The starting design was a 69-residue, three-helix minibinder, modelled against a putative PIN family toxin component of a toxin-antitoxin system from Desulfovibrionales.

Target: MTKAERFVIDSNVLISAALRASGPPAGLLEALHRSTAVLLFSHETQAELVSRLMKNKFDRYVSVPMRQRFLAQLDAVSEYVPIVNRPMGCRDPEDDIFLETAVNGNADCLITGDKDLLAMHPFQGIPILLPAQGLMLFFSG

Starting design: MKKLKKGTREFRKQKRKDIRKLRKAAEYIGEPEDFVEFLEELLEVPENYSEPMQEAIKELKEEYEELIQ

Folding the sequences together gives this model.
């Protein structure tokens, strides 16, 4: 595998990175920001992230302005990919948008902690990896 | 890729390289507790890693667990 440049990242991983400044999700995003890699979104995956991250239950952990800053930082390294909401075979159909975004965006990998998605690895030649595995891609070689 | 045999010079050399890669990743992770979590996550899919890397992961996990104590 050549250098991984195009990442789709599951909403839960991004939310974890927004809520906790240490650990594999945050480390992965730091490595991504320090590289030439891009974060792939569709409007559908971006809308899911925003809807979930801005829920009031997070107010006591990370302020609204801090969560908004996090979203702005992601947008600065993002590329948007159109999808048509095609079924992709996930056990939870709401996860199909991550796979469709990865396929249509020519992703080098999809990063998730979801066991159902991980069990589909590889999907149409696209690796599906844990956050720790994704971080290690920046130190291969 | 040739499978390296445990106990050889080649195995030990590759393990040292793998340890260096893991230590670079530690700089992105933060606290020792979080790095142990990172190493445990890699071990959830041990079949994805060579035997030298698996040993490097386990060796660093023991090292960092002692730092937490």
């Amino acid at each position: 595998m050549t250098k991984a440049e195009r990442f789709v990242i599951d909403s839960n991983v991004l939310i974890s990175a927004a809520l906790r400044a240490s650990g594999p999700p945050a480390g992965l995003l730091e490595a991504l920001h320090r590289s030439t890699a891009v974060l792939l979104f569709s409007h559908e995956t971006q809308a899911e992230l925003v809807s979930r991250l801005m829920k009031n239950k997070f107010d006591r952990y990370v302020s609204v302005p801090m969560r908004q800053r996090f979203l702005a930082q992601l947008d600065a390294v993002s590329e948007y990919v159109p999808i048509v909401n095609r079924p992709m075979g996930c056990r939870d159909p709401e996860d199909d948008i991550f796979l469709e975004t990865a396929v249509n965006g020519n992703a080098d990998c999809l990063i998730t902690g979801d066991k159902d998605l991980l069990a589909m690895h590889p999907f149409q030649g696209i690796p599906i990896l844990l956050p720790a595995q994704g971080l290690m891609l920046f130190f291969s070689g | 890729m040739k499978k390296l045999k445990k106990g050889t010079r080649e195995f030990r050399k590759q393990k040292r390289k793998d340890i260096r890669k893991l230590r670079k990743a530690a700089e992105y992770i933060g606290e020792p507790e979080d790095f142990v979590e990172f190493l445990e996550e890699l071990l959830e899919v041990p079949e994805n890693y060579s035997e030298p890397m698996q040993e490097a992961i386990k060796e660093l996990k023991e090292e960092y667990e002692e730092l937490i104590q």

The binder's first two helices formed the interface. On helix 1, Leu22 lay against target Met136, Lys24 and Ala25 against target Phe139, and Tyr28 and Ile29 reached target Leu135. On helix 2, Asp34 and Glu37 formed salt bridges with target Arg20, while Phe38, Glu41, Leu42 and Val45 covered the target surface around Ala132. All structures and outcomes here were predicted computationally, and none was tested by experiment.

Trial 1 combined Ile29Leu, Phe38Ala, Glu41Gln and Pro52Ala. Ile29 had touched target Gly23 and Leu135, Phe38 had rested on target Pro24, Ala132, Leu135 and Met136, and Glu41 had hydrogen-bonded to the target backbone at Ala132. Pro52 had no consistent contact. Predicted binding was much weaker, and the variant could not be placed reliably. Removing the central aromatic ring was a plausible cause, though no mutation was isolated.

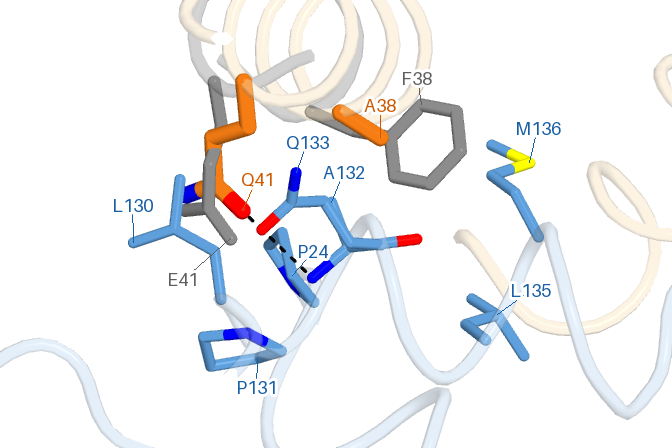
Glu41Gln and Phe38Ala near target Pro24, Ala132, Leu135 and Met136, with old side chains gray, new ones orange and target residues blue. The close-ups each come from a single predicted structure, whose polar contacts are dashed; the discussion ignores those that don't recur across predictions.

Trial 2 made the single mutation Ala25Val, where alanine had touched target Phe139. The variant was predicted to bind more tightly and became the baseline. Valine kept that contact, binder Lys21 gained contacts with target Phe139 and Ser140, and binder Lys24 exchanged its Phe139 contact for a hydrogen bond to the Ser140 backbone. The extra methyl groups probably filled space beside the target's ring.

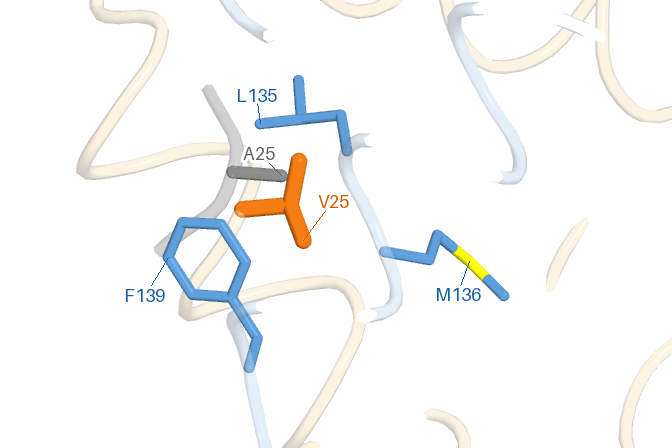
Ala25Val beside target Leu135, Met136 and Phe139.

Trial 3 introduced Lys21Leu, Tyr28Thr, Glu37Thr and Tyr49Arg. Lys21 had touched target Met136, Phe139 and Ser140, and Tyr28 target Gly27, Ala31, Leu135 and Phe139. Glu37 had paired with target Arg20, while Tyr49 only grazed the target. The result was a large predicted loss. Thr28 retained just Gly27 and Phe139, Leu21 lost Ser140, and Thr37 and Arg49 made no lasting contact. Shrinking the tyrosine may have left too much surface uncovered.

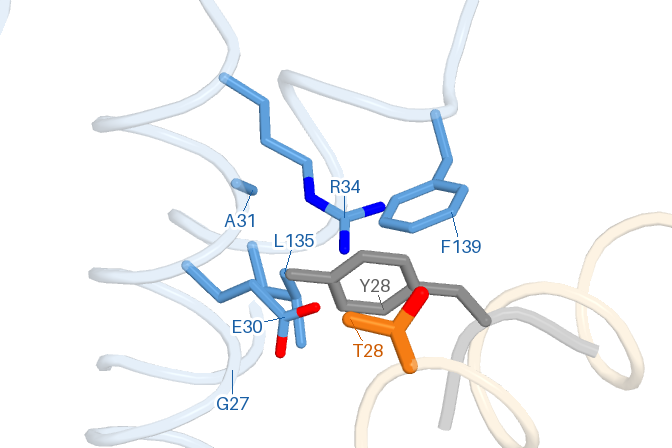
Tyr28Thr among target Gly27, Ala31, Leu135 and Phe139.

Trial 4 brought Ile29Val, Glu37Asp, Pro46Ala and Ile68Leu. In the baseline, Ile29 only brushed target Leu135, Glu37 contacted target Arg20 and Pro24, and the other two had no steady partner. Predicted binding was stronger, and all four mutations were carried forward. Val29 settled against target Gly23 with a backbone-to-backbone hydrogen bond, and binder Val25 now reached target Leu135. Asp37 gave up the salt bridge, which was evidently dispensable here. A closer fit at position 29 or relief of a proline within helix 2 could have helped, but their contributions could not be separated.

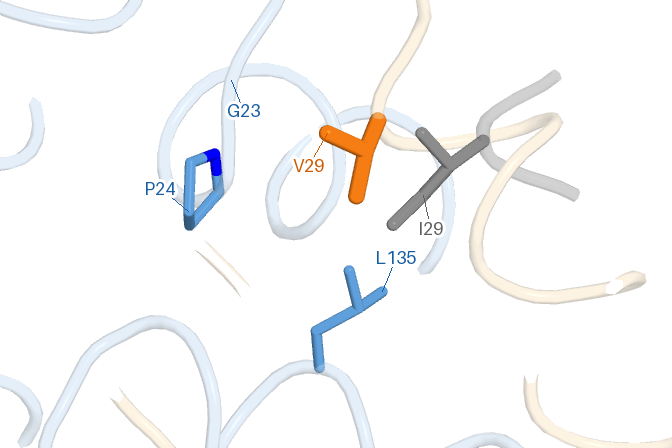
Ile29Val near target Gly23, Pro24 and Leu135.

Trial 5 tested Lys21Met, Tyr28Glu, Phe38Tyr and Glu41Leu. Lys21 had touched target Phe139, Tyr28 had hydrogen-bonded to target Arg34, Phe38 had covered the nonpolar patch around target Leu135, and Glu41 had bonded to the target backbone. The set was predicted to be strongly deleterious, with no dependable binding mode. Possible reasons included a buried hydroxyl at position 38 and the loss of both the Tyr28 ring and the Glu41 carboxylate.

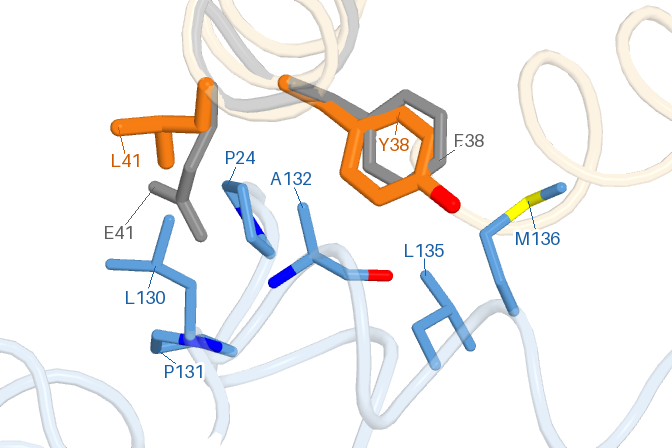
Phe38Tyr and Glu41Leu, overlaid on the baseline pose, near target Pro24, Ala132 and Leu135.

In trial 6, Val25Leu changed a residue that lay on target Leu135 and Phe139. This variant was predicted to bind far more weakly. Leucine kept both contacts and added target Met136, but binder Lys24 came away from Phe139. The longer side chain may have propped helix 1 out of position, so touching more residues did not mean fitting better.

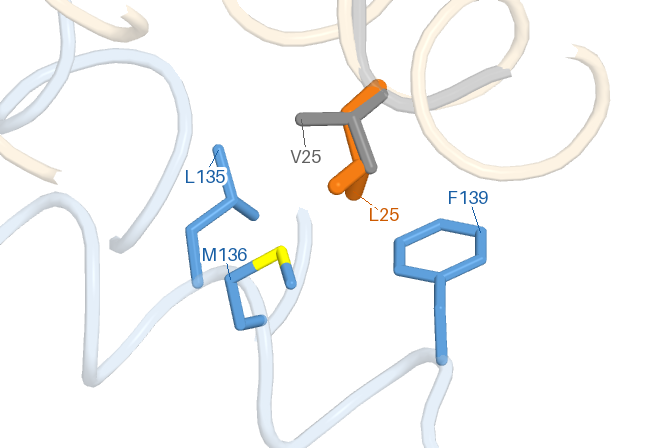
Val25Leu against target Leu135, Met136 and Phe139.

Trial 7 made Lys24Arg, Val25Phe, Val29Leu and Leu42Trp. Lys24 and Val25 had shared target Phe139, Val29 had met target Gly23, and Leu42 had covered target Ala132, Gln133 and Met136. A large predicted loss followed, and the pose was uncertain. Every replacement was bigger, suggesting overcrowding.

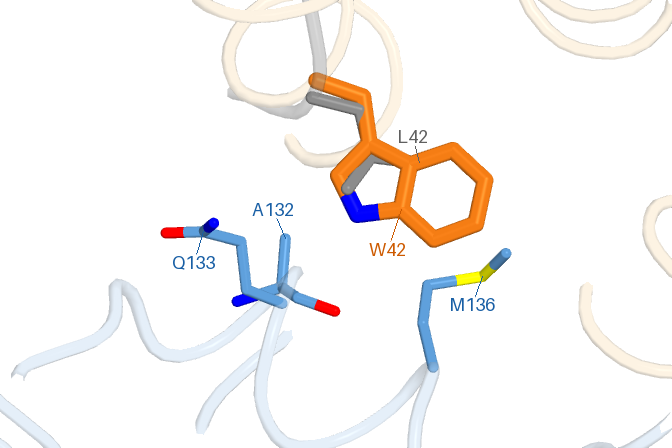
Leu42Trp, overlaid on the baseline pose, beside target Ala132, Gln133 and Met136.

Trial 8 tested Glu41Val alone. The glutamate had lain against target Ala132 and hydrogen-bonded to its backbone. Predicted binding was much weaker, with no reliable placement. Ala132 sits near the start of a target helix, where exposed backbone NH groups favor an acceptor such as a carboxylate. Valine could not supply one, which probably explained the loss.

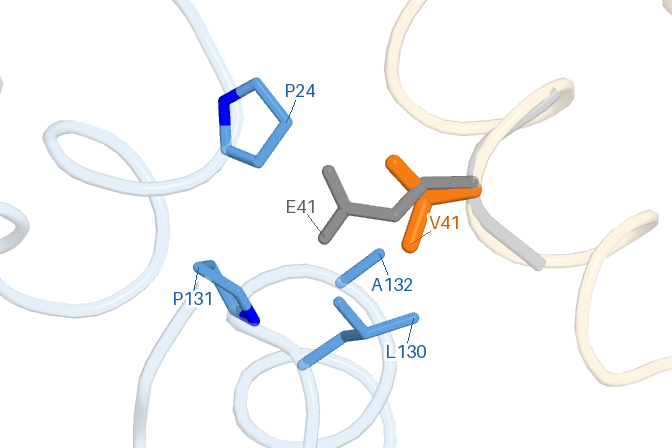
Glu41Val, overlaid on the baseline pose, near target Leu130, Pro131 and Ala132.

Trial 9 comprised Gln14Lys, Leu22Trp, Glu41Ile and Leu42Glu. Gln14 had no regular contact, Leu22 and Leu42 had both touched target Met136, and Glu41 had held the target backbone. The combination was predicted to be highly deleterious and gave no trustworthy complex. Isoleucine could not make the hydrogen bond either, and the new glutamate would have brought charge to a largely nonpolar surface.

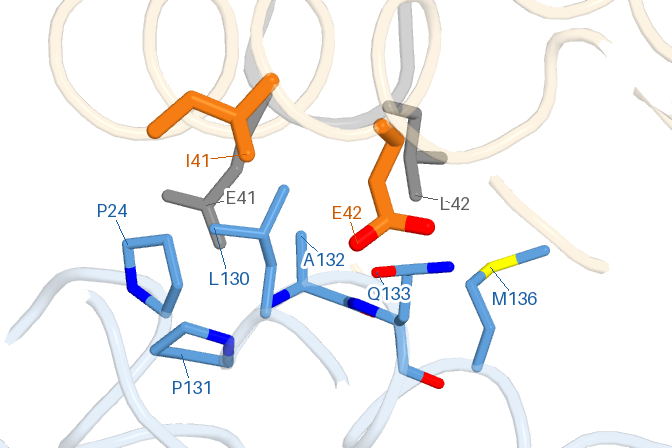
Glu41Ile and Leu42Glu, overlaid on the baseline pose, near target Ala132, Gln133 and Met136.

Trial 10 joined Lys21Tyr, Val25Ala, Leu42Ile and Val45Gln. Lys21 and Val25 had contacted target Phe139, while Leu42 and Val45 had shared target Gln133. The variant was predicted to bind much more weakly. Tyr21 reached target Gly141 and Gln45 hydrogen-bonded to Gln133, but Ala25 lost target Leu135, Ile42 lost Gln133, and Gln45 lost target Leu130. The new peripheral contacts apparently did not compensate for looser packing.

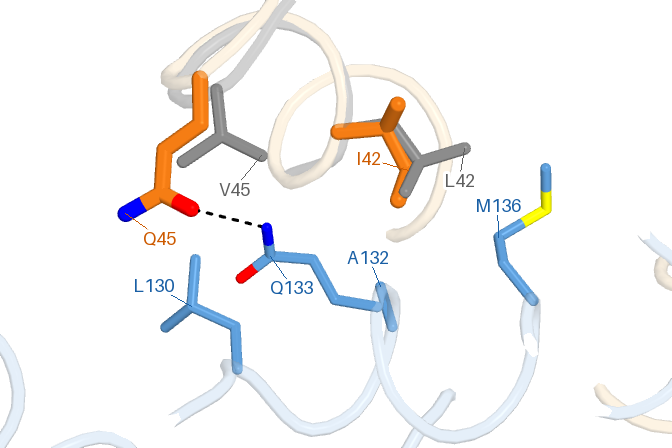
Leu42Ile and Val45Gln beside target Leu130, Ala132, Gln133 and Met136.

Trial 11 applied Lys21Val, Val25Ala, Asp34Gln and Met53Glu. Lys21 and Val25 had met target Phe139, Asp34 had bonded to target Arg20 and Ser22, and Met53 had touched target Met136. There was a large predicted loss, and no pose could be trusted. Neutral glutamine could not preserve the salt bridge, although reduced nonpolar packing may also have mattered.

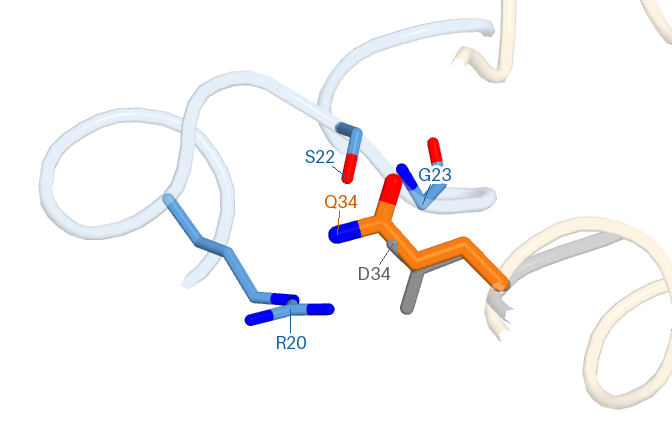
Asp34Gln, overlaid on the baseline pose, near target Arg20, Ser22 and Gly23.

Trial 12 changed only Asp34Trp, replacing the partner of target Arg20 and Ser22. Predicted binding was far weaker. Tryptophan spread across target Ser22, Gly23, Pro24, Gly27 and Leu135 and hydrogen-bonded to the Gly23 backbone, but the salt bridge and the bond to Ser22 disappeared. Binder Tyr28 also lost its bond to target Arg34. This loop seemed to need a compact, charged partner more than extra coverage.

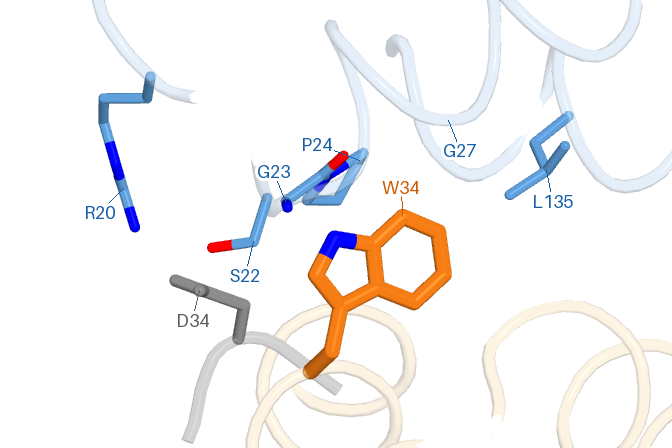
Asp34Trp among target Arg20, Ser22, Gly23, Pro24, Gly27 and Leu135.

Trial 13 tested Tyr28Trp. The tyrosine had lain against target Glu30, Ala31, Arg34 and Phe139 and hydrogen-bonded to that arginine. The mutation was predicted to be strongly deleterious. Tryptophan touched the same residues without making the hydrogen bond, suggesting that the hydroxyl mattered, although the larger ring may also have fitted poorly.

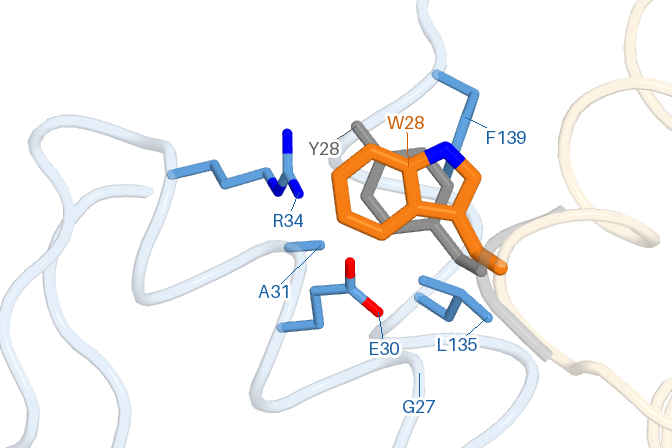
Tyr28Trp beside target Glu30, Ala31, Arg34 and Phe139.

Trial 14 introduced Leu22Ile, Lys24Ser, Val29Ala and Val45Ala. These positions had touched, respectively, target Met136, Phe139, Gly23, and Leu130 with Gln133. Predicted binding was much weaker, and the binder's position was uncertain. Trimming several supporting side chains together probably removed too much packing.

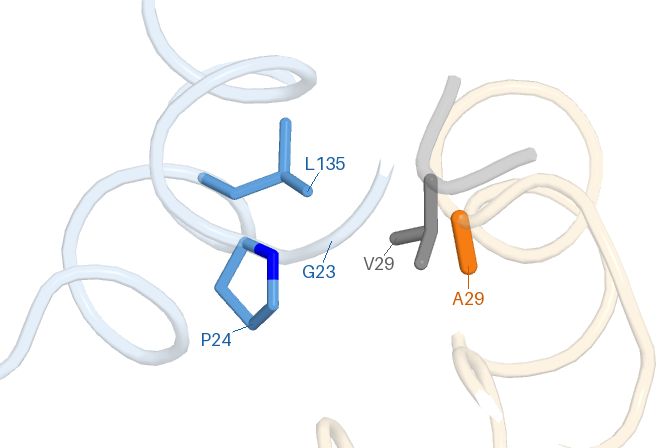
Val29Ala near target Gly23, Pro24 and Leu135.

Trial 15 combined Val29Ile, Glu31Met, Phe38Met and Leu42Trp. Val29 and Glu31 had met target Gly23 and Ser22, while Phe38 and Leu42 had shared target Ala132 and Met136. This gave a large predicted loss and no convincing pose. Exchanging a flat ring for a flexible chain, next to a bulky tryptophan, may have disrupted the center of the interface.

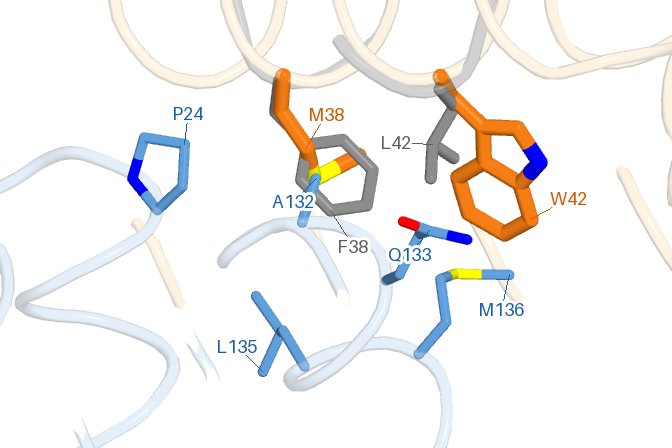
Leu42Trp and Phe38Met, overlaid on the baseline pose, near target Pro24, Ala132 and Met136.

Trial 16 made Val25Leu, Tyr28Phe, Glu41Ala and Leu42Phe. Val25 had touched target Leu135 and Phe139, Tyr28 and Glu41 had hydrogen-bonded to target Arg34 and Ala132, and Leu42 had lain on target Met136. The variant was predicted to bind far more weakly and could not be positioned with confidence. It removed both hydrogen-bonding groups and included Val25Leu, already a predicted loss alone.

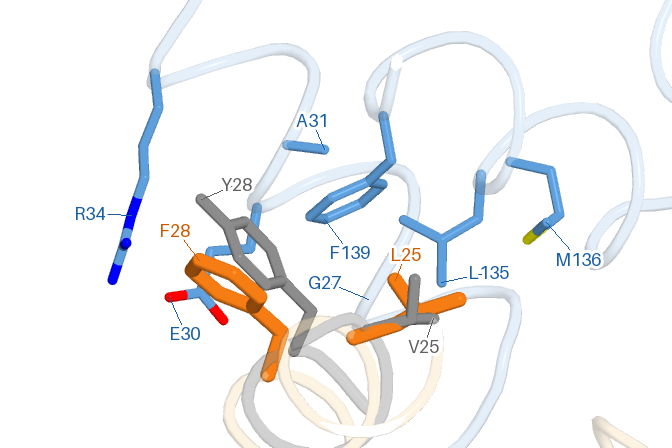
Tyr28Phe and Val25Leu, overlaid on the baseline pose, near target Arg34, Leu135 and Phe139.

The best design came from trial 4 and carried Ala25Val, Ile29Val, Glu37Asp, Pro46Ala and Ile68Leu. Its interface was modelled with confidence, and its predicted binding was much stronger than that of the starting design.

Final design: MKKLKKGTREFRKQKRKDIRKLRKVAEYVGEPEDFVDFLEELLEVAENYSEPMQEAIKELKEEYEELLQ

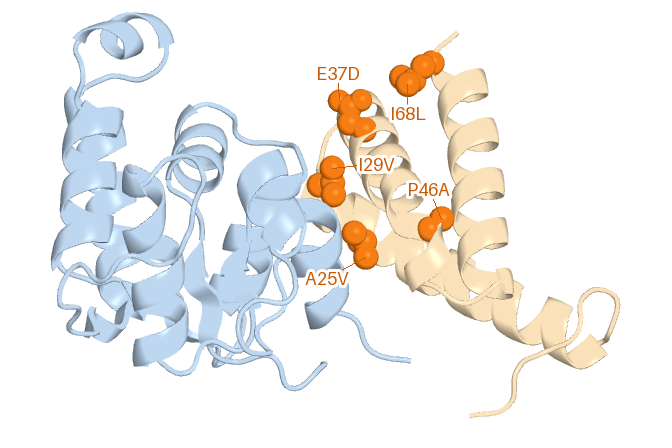
The final complex, with the target pale blue, the binder pale orange and side chains that differ from the start as orange spheres.

The predictions favored a closely fitted nonpolar center with polar anchors around it. Binder position 25 preferred valine to alanine or leucine against target Leu135 and Phe139. Phe38 and Leu42 covered the patch around target Ala132 and Met136, and Val29 sat against target Gly23, though these were only ever changed alongside other residues. Single mutations supported keeping three anchors: Tyr28 for target Arg34, Asp34 for target Arg20 and Ser22, and Glu41 for the target backbone at Ala132. The changes to avoid, by these predictions, were enlarging side chains in the center and trading those anchors for hydrophobic bulk, even when the replacement touched more of the target.